Student: The target is a bacterial peroxidase: MVSALQADYRTAPITEPERVMLDYVAQLTCDATRITPQDHARLHEVGFDDQAILQITLIASWFNYINRVADALGVGRD

The starting design is a 75-residue minibinder: SSSLFSLLGLDGDEDGKSRFVSLIKALQVAIALDSADDDDDDDDESRAKRIKILESAAETALSPEFQEFLEDIVS

Folding the sequences together gives this model.
């Protein structure tokens, strides 16, 4: 599904900063231990400062938290 | 210094704030639904329940209380 969503947002009318943000969120979701200073540099290149990067990370992590809780408790599979 | 929404010229613009949260929500919905096997589990009720949960999560992310929490963490 990450691949299908990647296809969707590559064809969607989103800006480059939004696309870079979504690439970062996808990586954060799949494996946060692979986030590097180069990933932060890319976010800086498109206009996000450190406060913005932290806010993006926290919002994405909030959704990850909710999805993990739902998966672990079987919410929506009963 | 400023929040994500201020940096992009979106401060005070509810549509702009909602757009970033909506994009992140859409990605998270897609990831959540993909992790469920779809071999014979086309339970529309399960899918709708997960989407509704993520819609509530998006509403929380837009709330003033949550945004104040985010700003407190960065300070």
């Amino acid at each position: 599904m990450v691949s299908a969503l990647q296809a969707d947002y590559r064809t969607a009318p989103i800006t480059e900063p939004e696309r870079v943000m979504l690439d970062y969120v996808a990586q954060l979701t799949c494996d946060a231990t692979r986030i590097t200073p180069q990933d932060h540099a890319r976010l800086h290149e498109v206009g996000f400062d450190d406060q913005a990067i932290l806010q993006i990370t926290l919002i994405a992590s909030w959704f990850n938290y909710i999805n993990r809780v739902a998966d672990a408790l079987g919410v929506g599979r009963d | 210094s400023s929040s994500l929404f201020s940096l992009l010229g979106l401060d005070g613009d509810e549509d702009g704030k909602s757009r970033f949260v909506s994009l992140i929500k859409a990605l998270q919905v897609a990831i959540a639904l993909d992790s469920a096997d779809d071999d014979d589990d086309d339970d529309d009720e399960s899918r709708a329940k997960r989407i509704k949960i993520l819609e509530s999560a998006a509403e929380t992310a837009l709330s003033p209380e949550f945004q104040e929490f985010l700003e407190d963490i960065v300070s």

Tutor: Every structure and binding outcome here is computed rather than measured.

Student: Binder L23, in helix 2, rests against target E18, M21 and L22. Does L23F improve or worsen predicted binding?

Tutor: It is predicted to worsen it greatly, so the starting design remains the current lead. The variant has no reliable placement on the target. The rigid aromatic ring may be too bulky for a space that accommodates leucine.

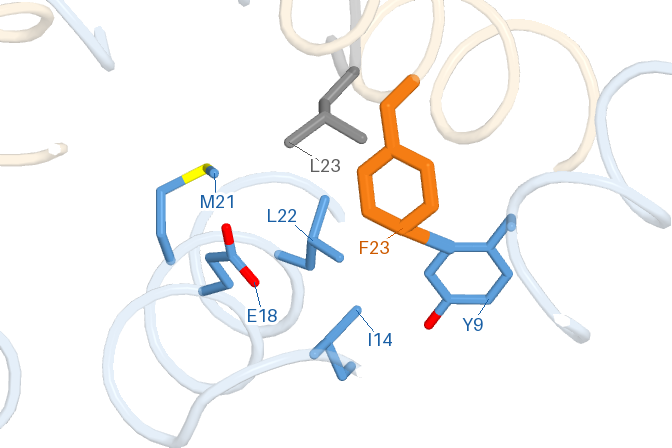
Binder L23F beside target Y9, I14, E18, M21 and L22, with the old side chain gray, the new one orange and target residues blue. In every panel, a dashed line is a polar contact in that particular model; only those that persist from model to model count as bonds in the text.

Student: Binder V21, also in helix 2, touches target F63. Is the V21P variant expected to be a stronger binder?

Tutor: No, it is predicted to be far weaker and is dropped. No convincing complex emerges. Proline lacks the backbone amide hydrogen that a helix uses for hydrogen bonding, so it probably distorts helix 2.

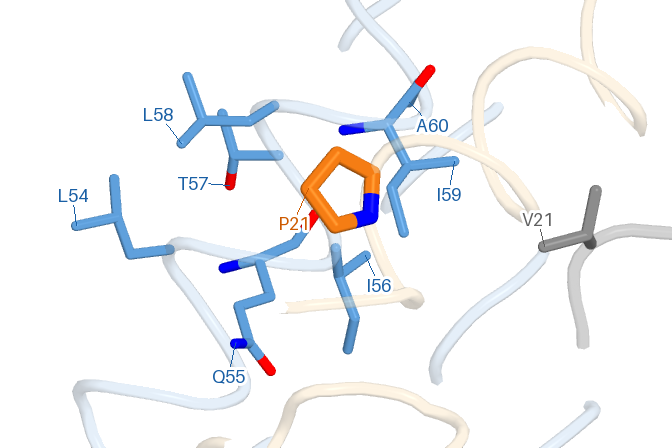
Binder V21P, overlaid on the earlier design's pose, with target residues L54 through A60.

Student: Binder A26 in helix 2 only grazes target L5. How does A26E compare with the current lead?

Tutor: It is predicted to outperform it, and becomes the current lead. The glutamate makes no lasting contact with the target, so the contacts don't explain the gain.

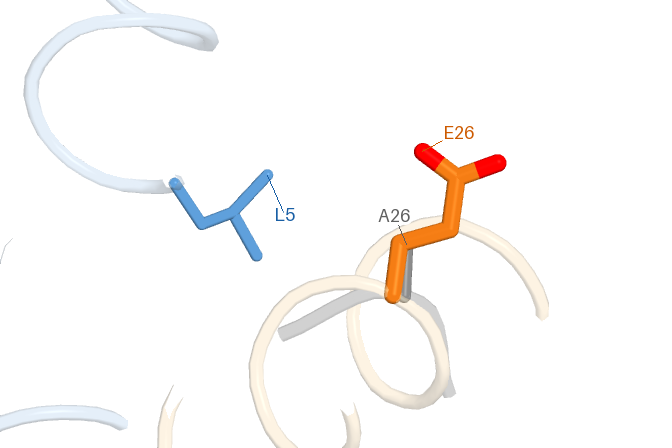
Binder A26E near target L5.

Student: Binder L23 now lies against target E18 and L22. Is L23N worth synthesizing if my goal is tighter predicted binding?

Tutor: No, it is expected to bind much worse, so leucine stays. The binding pose becomes uncertain. Asparagine is similar in size but polar, and together with L23F this suggests that the site needs both a nonpolar side chain and a particular shape.

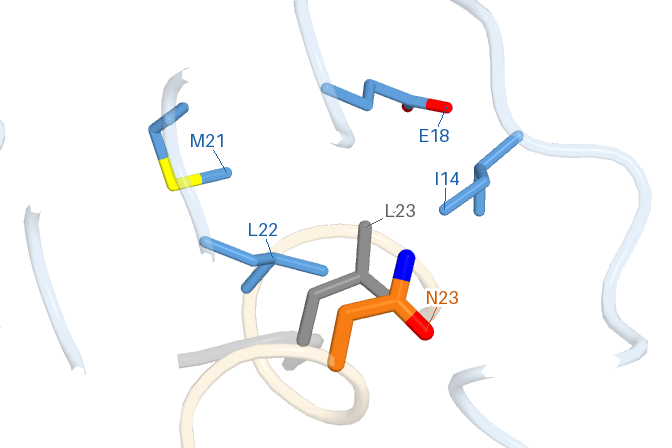
Binder L23N with target I14, E18, M21 and L22.

Student: Binder S46, in helix 3, has no persistent target contact in the current lead. Does S46R improve or worsen computed binding?

Tutor: Neither; it looks neutral in the predictions and isn't kept. Arginine reaches target loop residues G76 and R77, but a flexible side chain lying against a loop may add little.

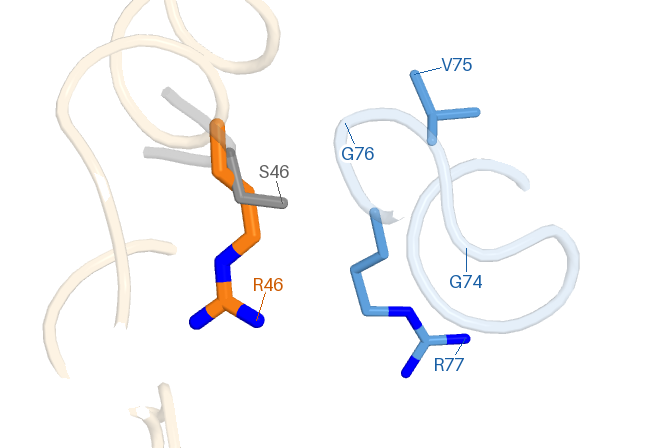
Binder S46R beside target G74, V75, G76 and R77.

Student: Binder I73, in helix 4, contacts target L58. Is the I73V variant predicted to be a stronger binder?

Tutor: No, it is expected to bind about as well, and the current lead stands. Valine touches target L54 and L58, so the smaller branched side chain seems to cover this nonpolar patch comparably.

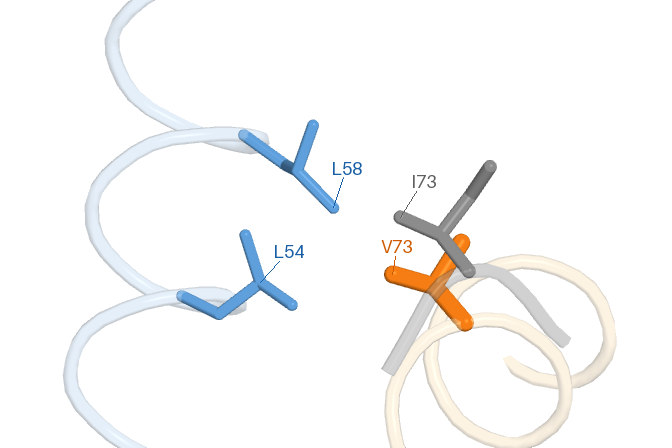
Binder I73V with target L54 and L58.

Student: Binder I31 in helix 2 meets target V2 and T29. In helix 4, binder L70 sits on target L58 and I59, while binder E71 brushes target Q55. How do I31N, L70W and E71K together compare with the current lead?

Tutor: The variant is expected to underperform it and is set aside. Asparagine only skims target T29, tryptophan keeps target L58 but loses I59, and lysine scarcely reaches target Q51. Reduced nonpolar packing is a plausible cause, though no substitution can be singled out.

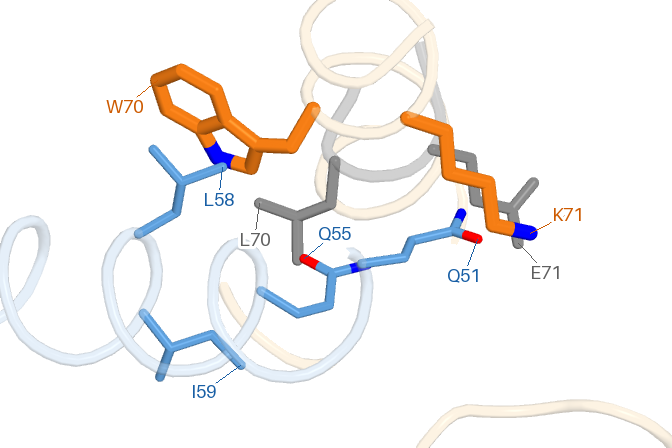
Binder L70W and E71K with target Q51, Q55, L58 and I59.

Student: Binder Q28, in helix 2, hydrogen-bonds to target T29 and N64 and leans on target F63. Is Q28N worth making for a predicted gain in binding?

Tutor: Probably not; predicted binding looks unchanged, so glutamine stays. The shorter amide retains target F63 and N64, and trades the bond to target T29 for a backbone hydrogen bond with target N67. That exchange may roughly balance out.

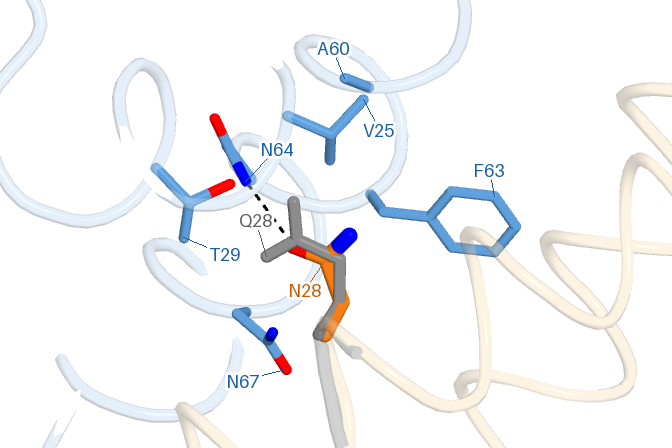
Binder Q28N among target V25, T29, A60, F63, N64 and N67.

Student: In helix 2, binder F20 contacts target E18, M21 and F48, and binder L27 contacts target L5, L22, V25 and A26. Binder I73 still meets target L58. Does combining F20L, L27V and I73M improve or worsen modelled binding?

Tutor: It improves predicted binding, and all three join A26E in the current lead. Leucine keeps only target M21, valine touches target Y9, L22 and A26, and methionine stays on target L58. Smaller side chains might let helix 2 settle more comfortably, but the credit belongs to the combination.

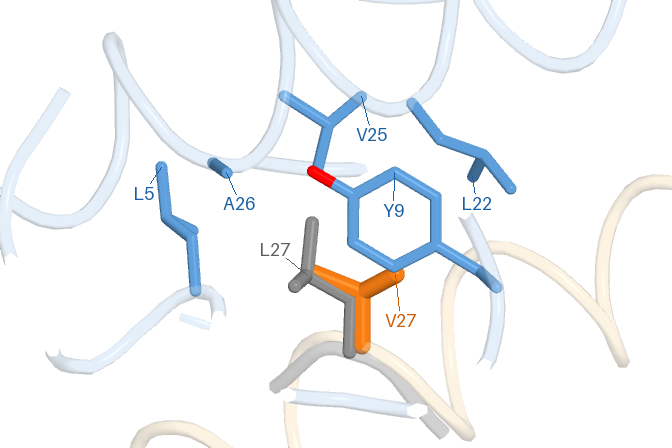
Binder L27V with target L5, Y9, L22, V25 and A26.

Student: In this new setting, binder Q28 hydrogen-bonds to target T29 and touches target F63. Is the Q28N variant expected to be a stronger binder here?

Tutor: Yes, it is predicted to be far stronger and becomes the current lead. Asparagine keeps target F63 and hydrogen-bonds to target N64 and N67, whose amides can both donate and accept. Binder I24 gains target A60, binder V27 gains target V25, and binder L4 forms a backbone hydrogen bond with target Q55, while binder L23, I31 and S46 each lose a contact. Since Q28N looks neutral in the earlier setting, the three intervening substitutions probably allow a fit that suits the shorter amide.

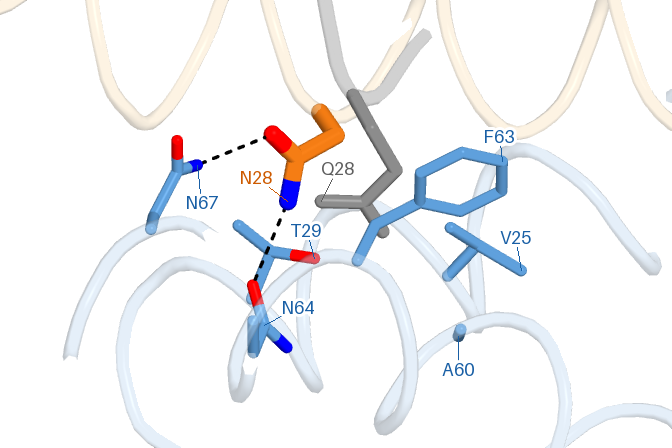
Binder Q28N with target V25, T29, A60, F63, N64 and N67.

Student: Binder S2, in a loop, hydrogen-bonds to target D49. How does S2N compare with the current lead?

Tutor: It is predicted to roughly match it and isn't adopted. Asparagine loses that bond and just brushes target Q55, while target Y9 shifts from binder V27 to binder L23 and E26. The serine's bond appears dispensable, perhaps because water can replace it.

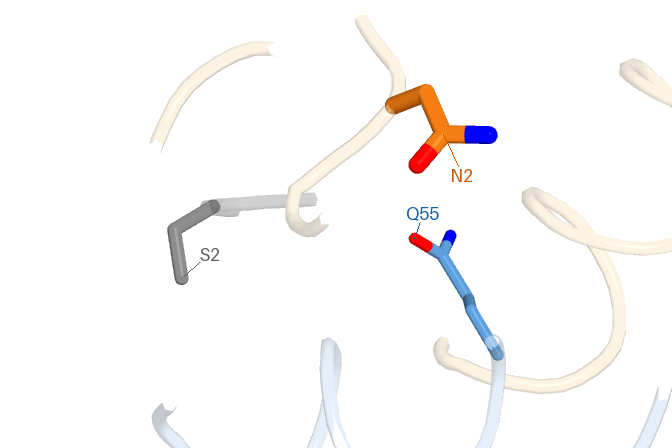
Binder S2N near target Q55, with the old binder overlaid on the new pose.

Student: Binder L7 in helix 1 touches target F48, and binder K25 in helix 2 touches target F63. Binder V74 in helix 4 contacts target Q51, L54 and Q55, with a backbone hydrogen bond to the first. Is a variant with L7Q, K25M and V74A worth synthesizing?

Tutor: Probably not; computed binding is about the same, so the current lead stays. Glutamine swaps nonpolar packing for hydrogen bonds to target D49, methionine keeps target F63, and alanine loses only target L54. Binder S3 also gains a hydrogen bond to target Q51. The gains and losses may cancel, or each may be small.

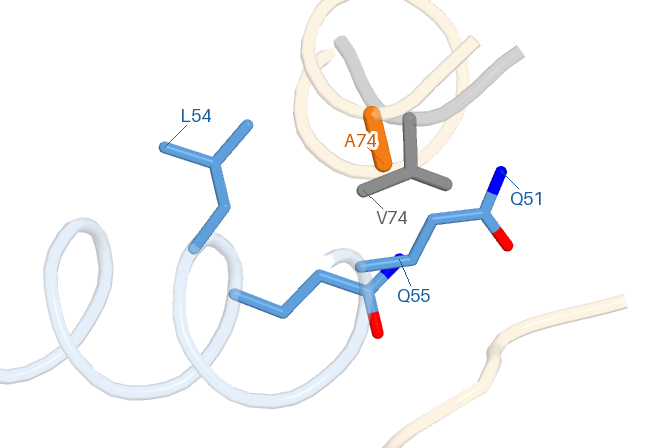
Binder V74A beside target Q51, L54 and Q55.

Student: Along helix 2, binder K25 and N28 touch target F63, the asparagine also bonds to target N64 and N67, and binder A30 grazes target L5. Do K25F, N28Q and A30L together improve or worsen computed binding?

Tutor: They are predicted to worsen it sharply, and none is kept. Phenylalanine stays on target F63 and leucine reaches target L5 and D8, but glutamine bonds to target T29 in place of N67. Several contact changes that accompany Q28N also reverse. That makes the longer amide a likely contributor, although the two bulkier neighbors could matter too.

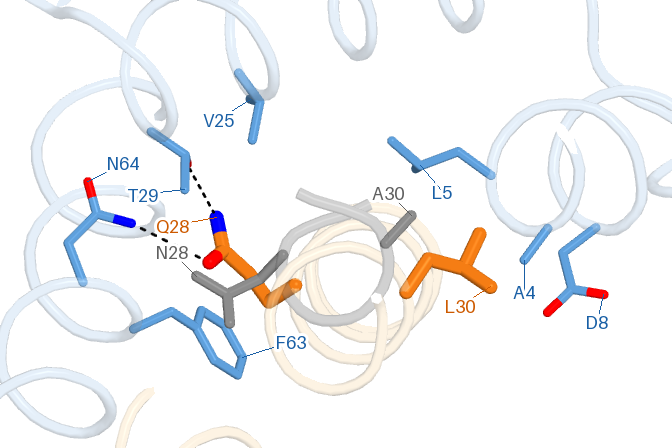
Binder N28Q and A30L with target L5, D8, V25, T29, F63 and N64.

Student: Binder S2 bonds to target D49, binder K25 lies on target F63, and binder A30 skims target L5. Is a variant with S2N, K25M and A30R expected to be a stronger binder?

Tutor: No, it is predicted to be weaker and is discarded. Asparagine has no stable partner, methionine keeps target F63, and arginine hardly reaches target Q6. S2N and K25M each appear in neutral variants, so suspicion falls on placing a large charged residue near nonpolar target L5, but A30R isn't tested alone.

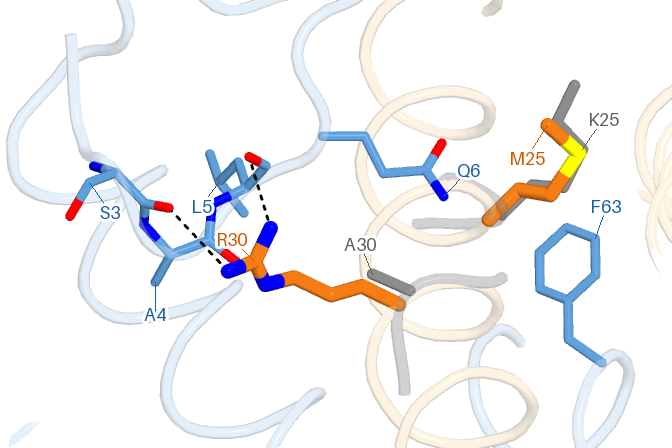
Binder A30R and K25M with target S3, A4, L5, Q6 and F63.

Student: Binder S46 now lightly brushes target G76 and R77. How does S46R compare with this current lead?

Tutor: It is expected to roughly match it, so serine stays. Arginine lies against target R77, where repulsion between like charges may offset any added packing, consistent with its earlier neutral result.

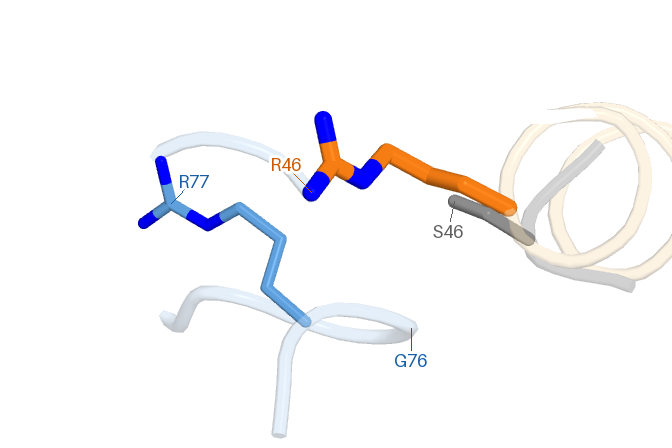
Binder S46R beside target G76 and R77.

Student: Binder S2 bonds to target D49, binder E26 grazes target L5, and binder M73 rests on target L58. Is a variant with S2N, E26G and M73V worth making if I want tighter predicted binding?

Tutor: No, it is expected to bind much worse and isn't carried forward. Asparagine and glycine make only glancing contact with target Q51 and Q6, respectively. Valine meets target L54 and L58, while binder V74 loses target L54. Glycine may destabilize helix 2, especially as S2N and I73V each look neutral alone. However, valine now replaces methionine in a different setting, so it could share the blame.

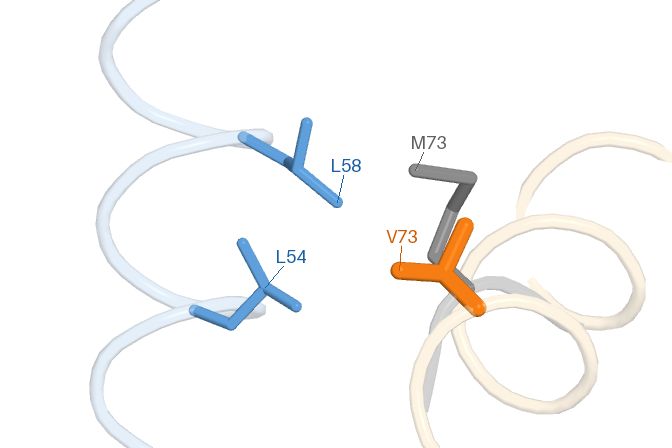
Binder M73V with target L54 and L58.

Student: Binder R19 in helix 2 forms a salt bridge with target E18 and bonds to the backbone of target P13. Binder R50 in helix 3 pairs with target D71, bonds to target N67 and touches target A70. Binder E26 skims target L5. Do R19Q, E26L and R50E together improve or worsen modelled binding?

Tutor: They greatly worsen predicted binding, leaving the current lead in place. The variant has no dependable pose from which to read contacts. Removing both positive charges and putting a negative one near target D71 is a likely cause, though the individual effects can't be separated.

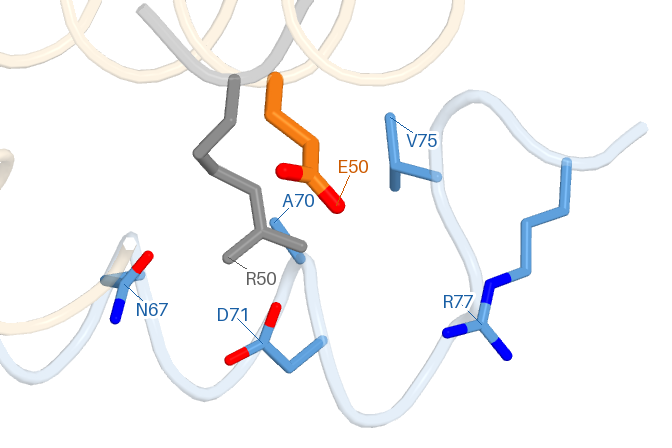
Binder R50E with target N67, A70, D71, V75 and R77.

Student: Binder F66, in helix 4, sits against target W62. Is the F66L variant expected to be a stronger binder?

Tutor: No, it is predicted to be far weaker, so phenylalanine stays. Leucine still touches target W62, but binder N28 bonds to target T29 instead of N67, binder F69 loses target L58, and binder L70 loses its backbone hydrogen bond with target Q55. The aromatic ring may help position the wider interface.

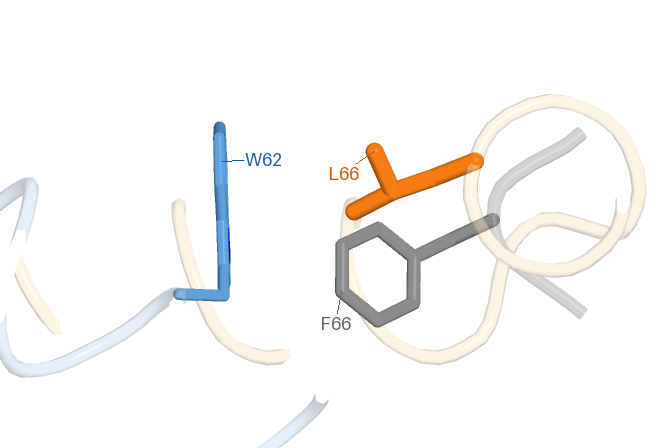
Binder F66L at target W62, with the old binder overlaid on the new pose.

Student: Which design is best overall?

Tutor: The one carrying F20L, A26E, L27V, Q28N and I73M. It is predicted to bind far better than the starting design, with a confidently modelled interface.

Its sequence is: SSSLFSLLGLDGDEDGKSRLVSLIKEVNVAIALDSADDDDDDDDESRAKRIKILESAAETALSPEFQEFLEDMVS

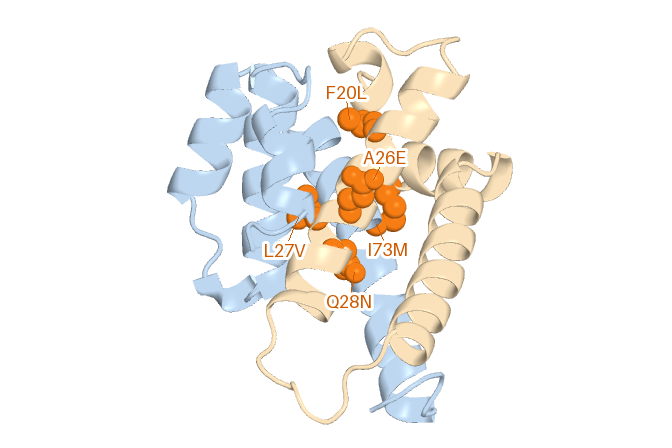
The whole final complex, with the target pale blue, the binder pale orange and side chains that differ from the start as orange spheres.

Student: What does this target want from a binder?

Tutor: The predictions favor an intact helix 2 with moderately sized nonpolar side chains facing target M21, L22, V25 and A26. Binder L23 is preferred over phenylalanine or asparagine, and binder L20 and V27 are favored as a set with M73 in helix 4. With that set present, the short amide of binder N28 suits target N64 and N67. Binder I24 is central to the modelled packing, though never varied.

They also favor aromatic binder F66 against target W62. Less direct evidence, from combined substitutions, supports aliphatic binder I31 and L70, and positive binder R19 and R50 opposite target E18 and D71. Binder E26 is favored over alanine without a clear contact to explain it.

The predictions argue against proline in helix 2, and more tentatively against glycine there or bulky residues at binder position 30. Changing peripheral contacts at binder positions 2 and 46 brings little expected benefit.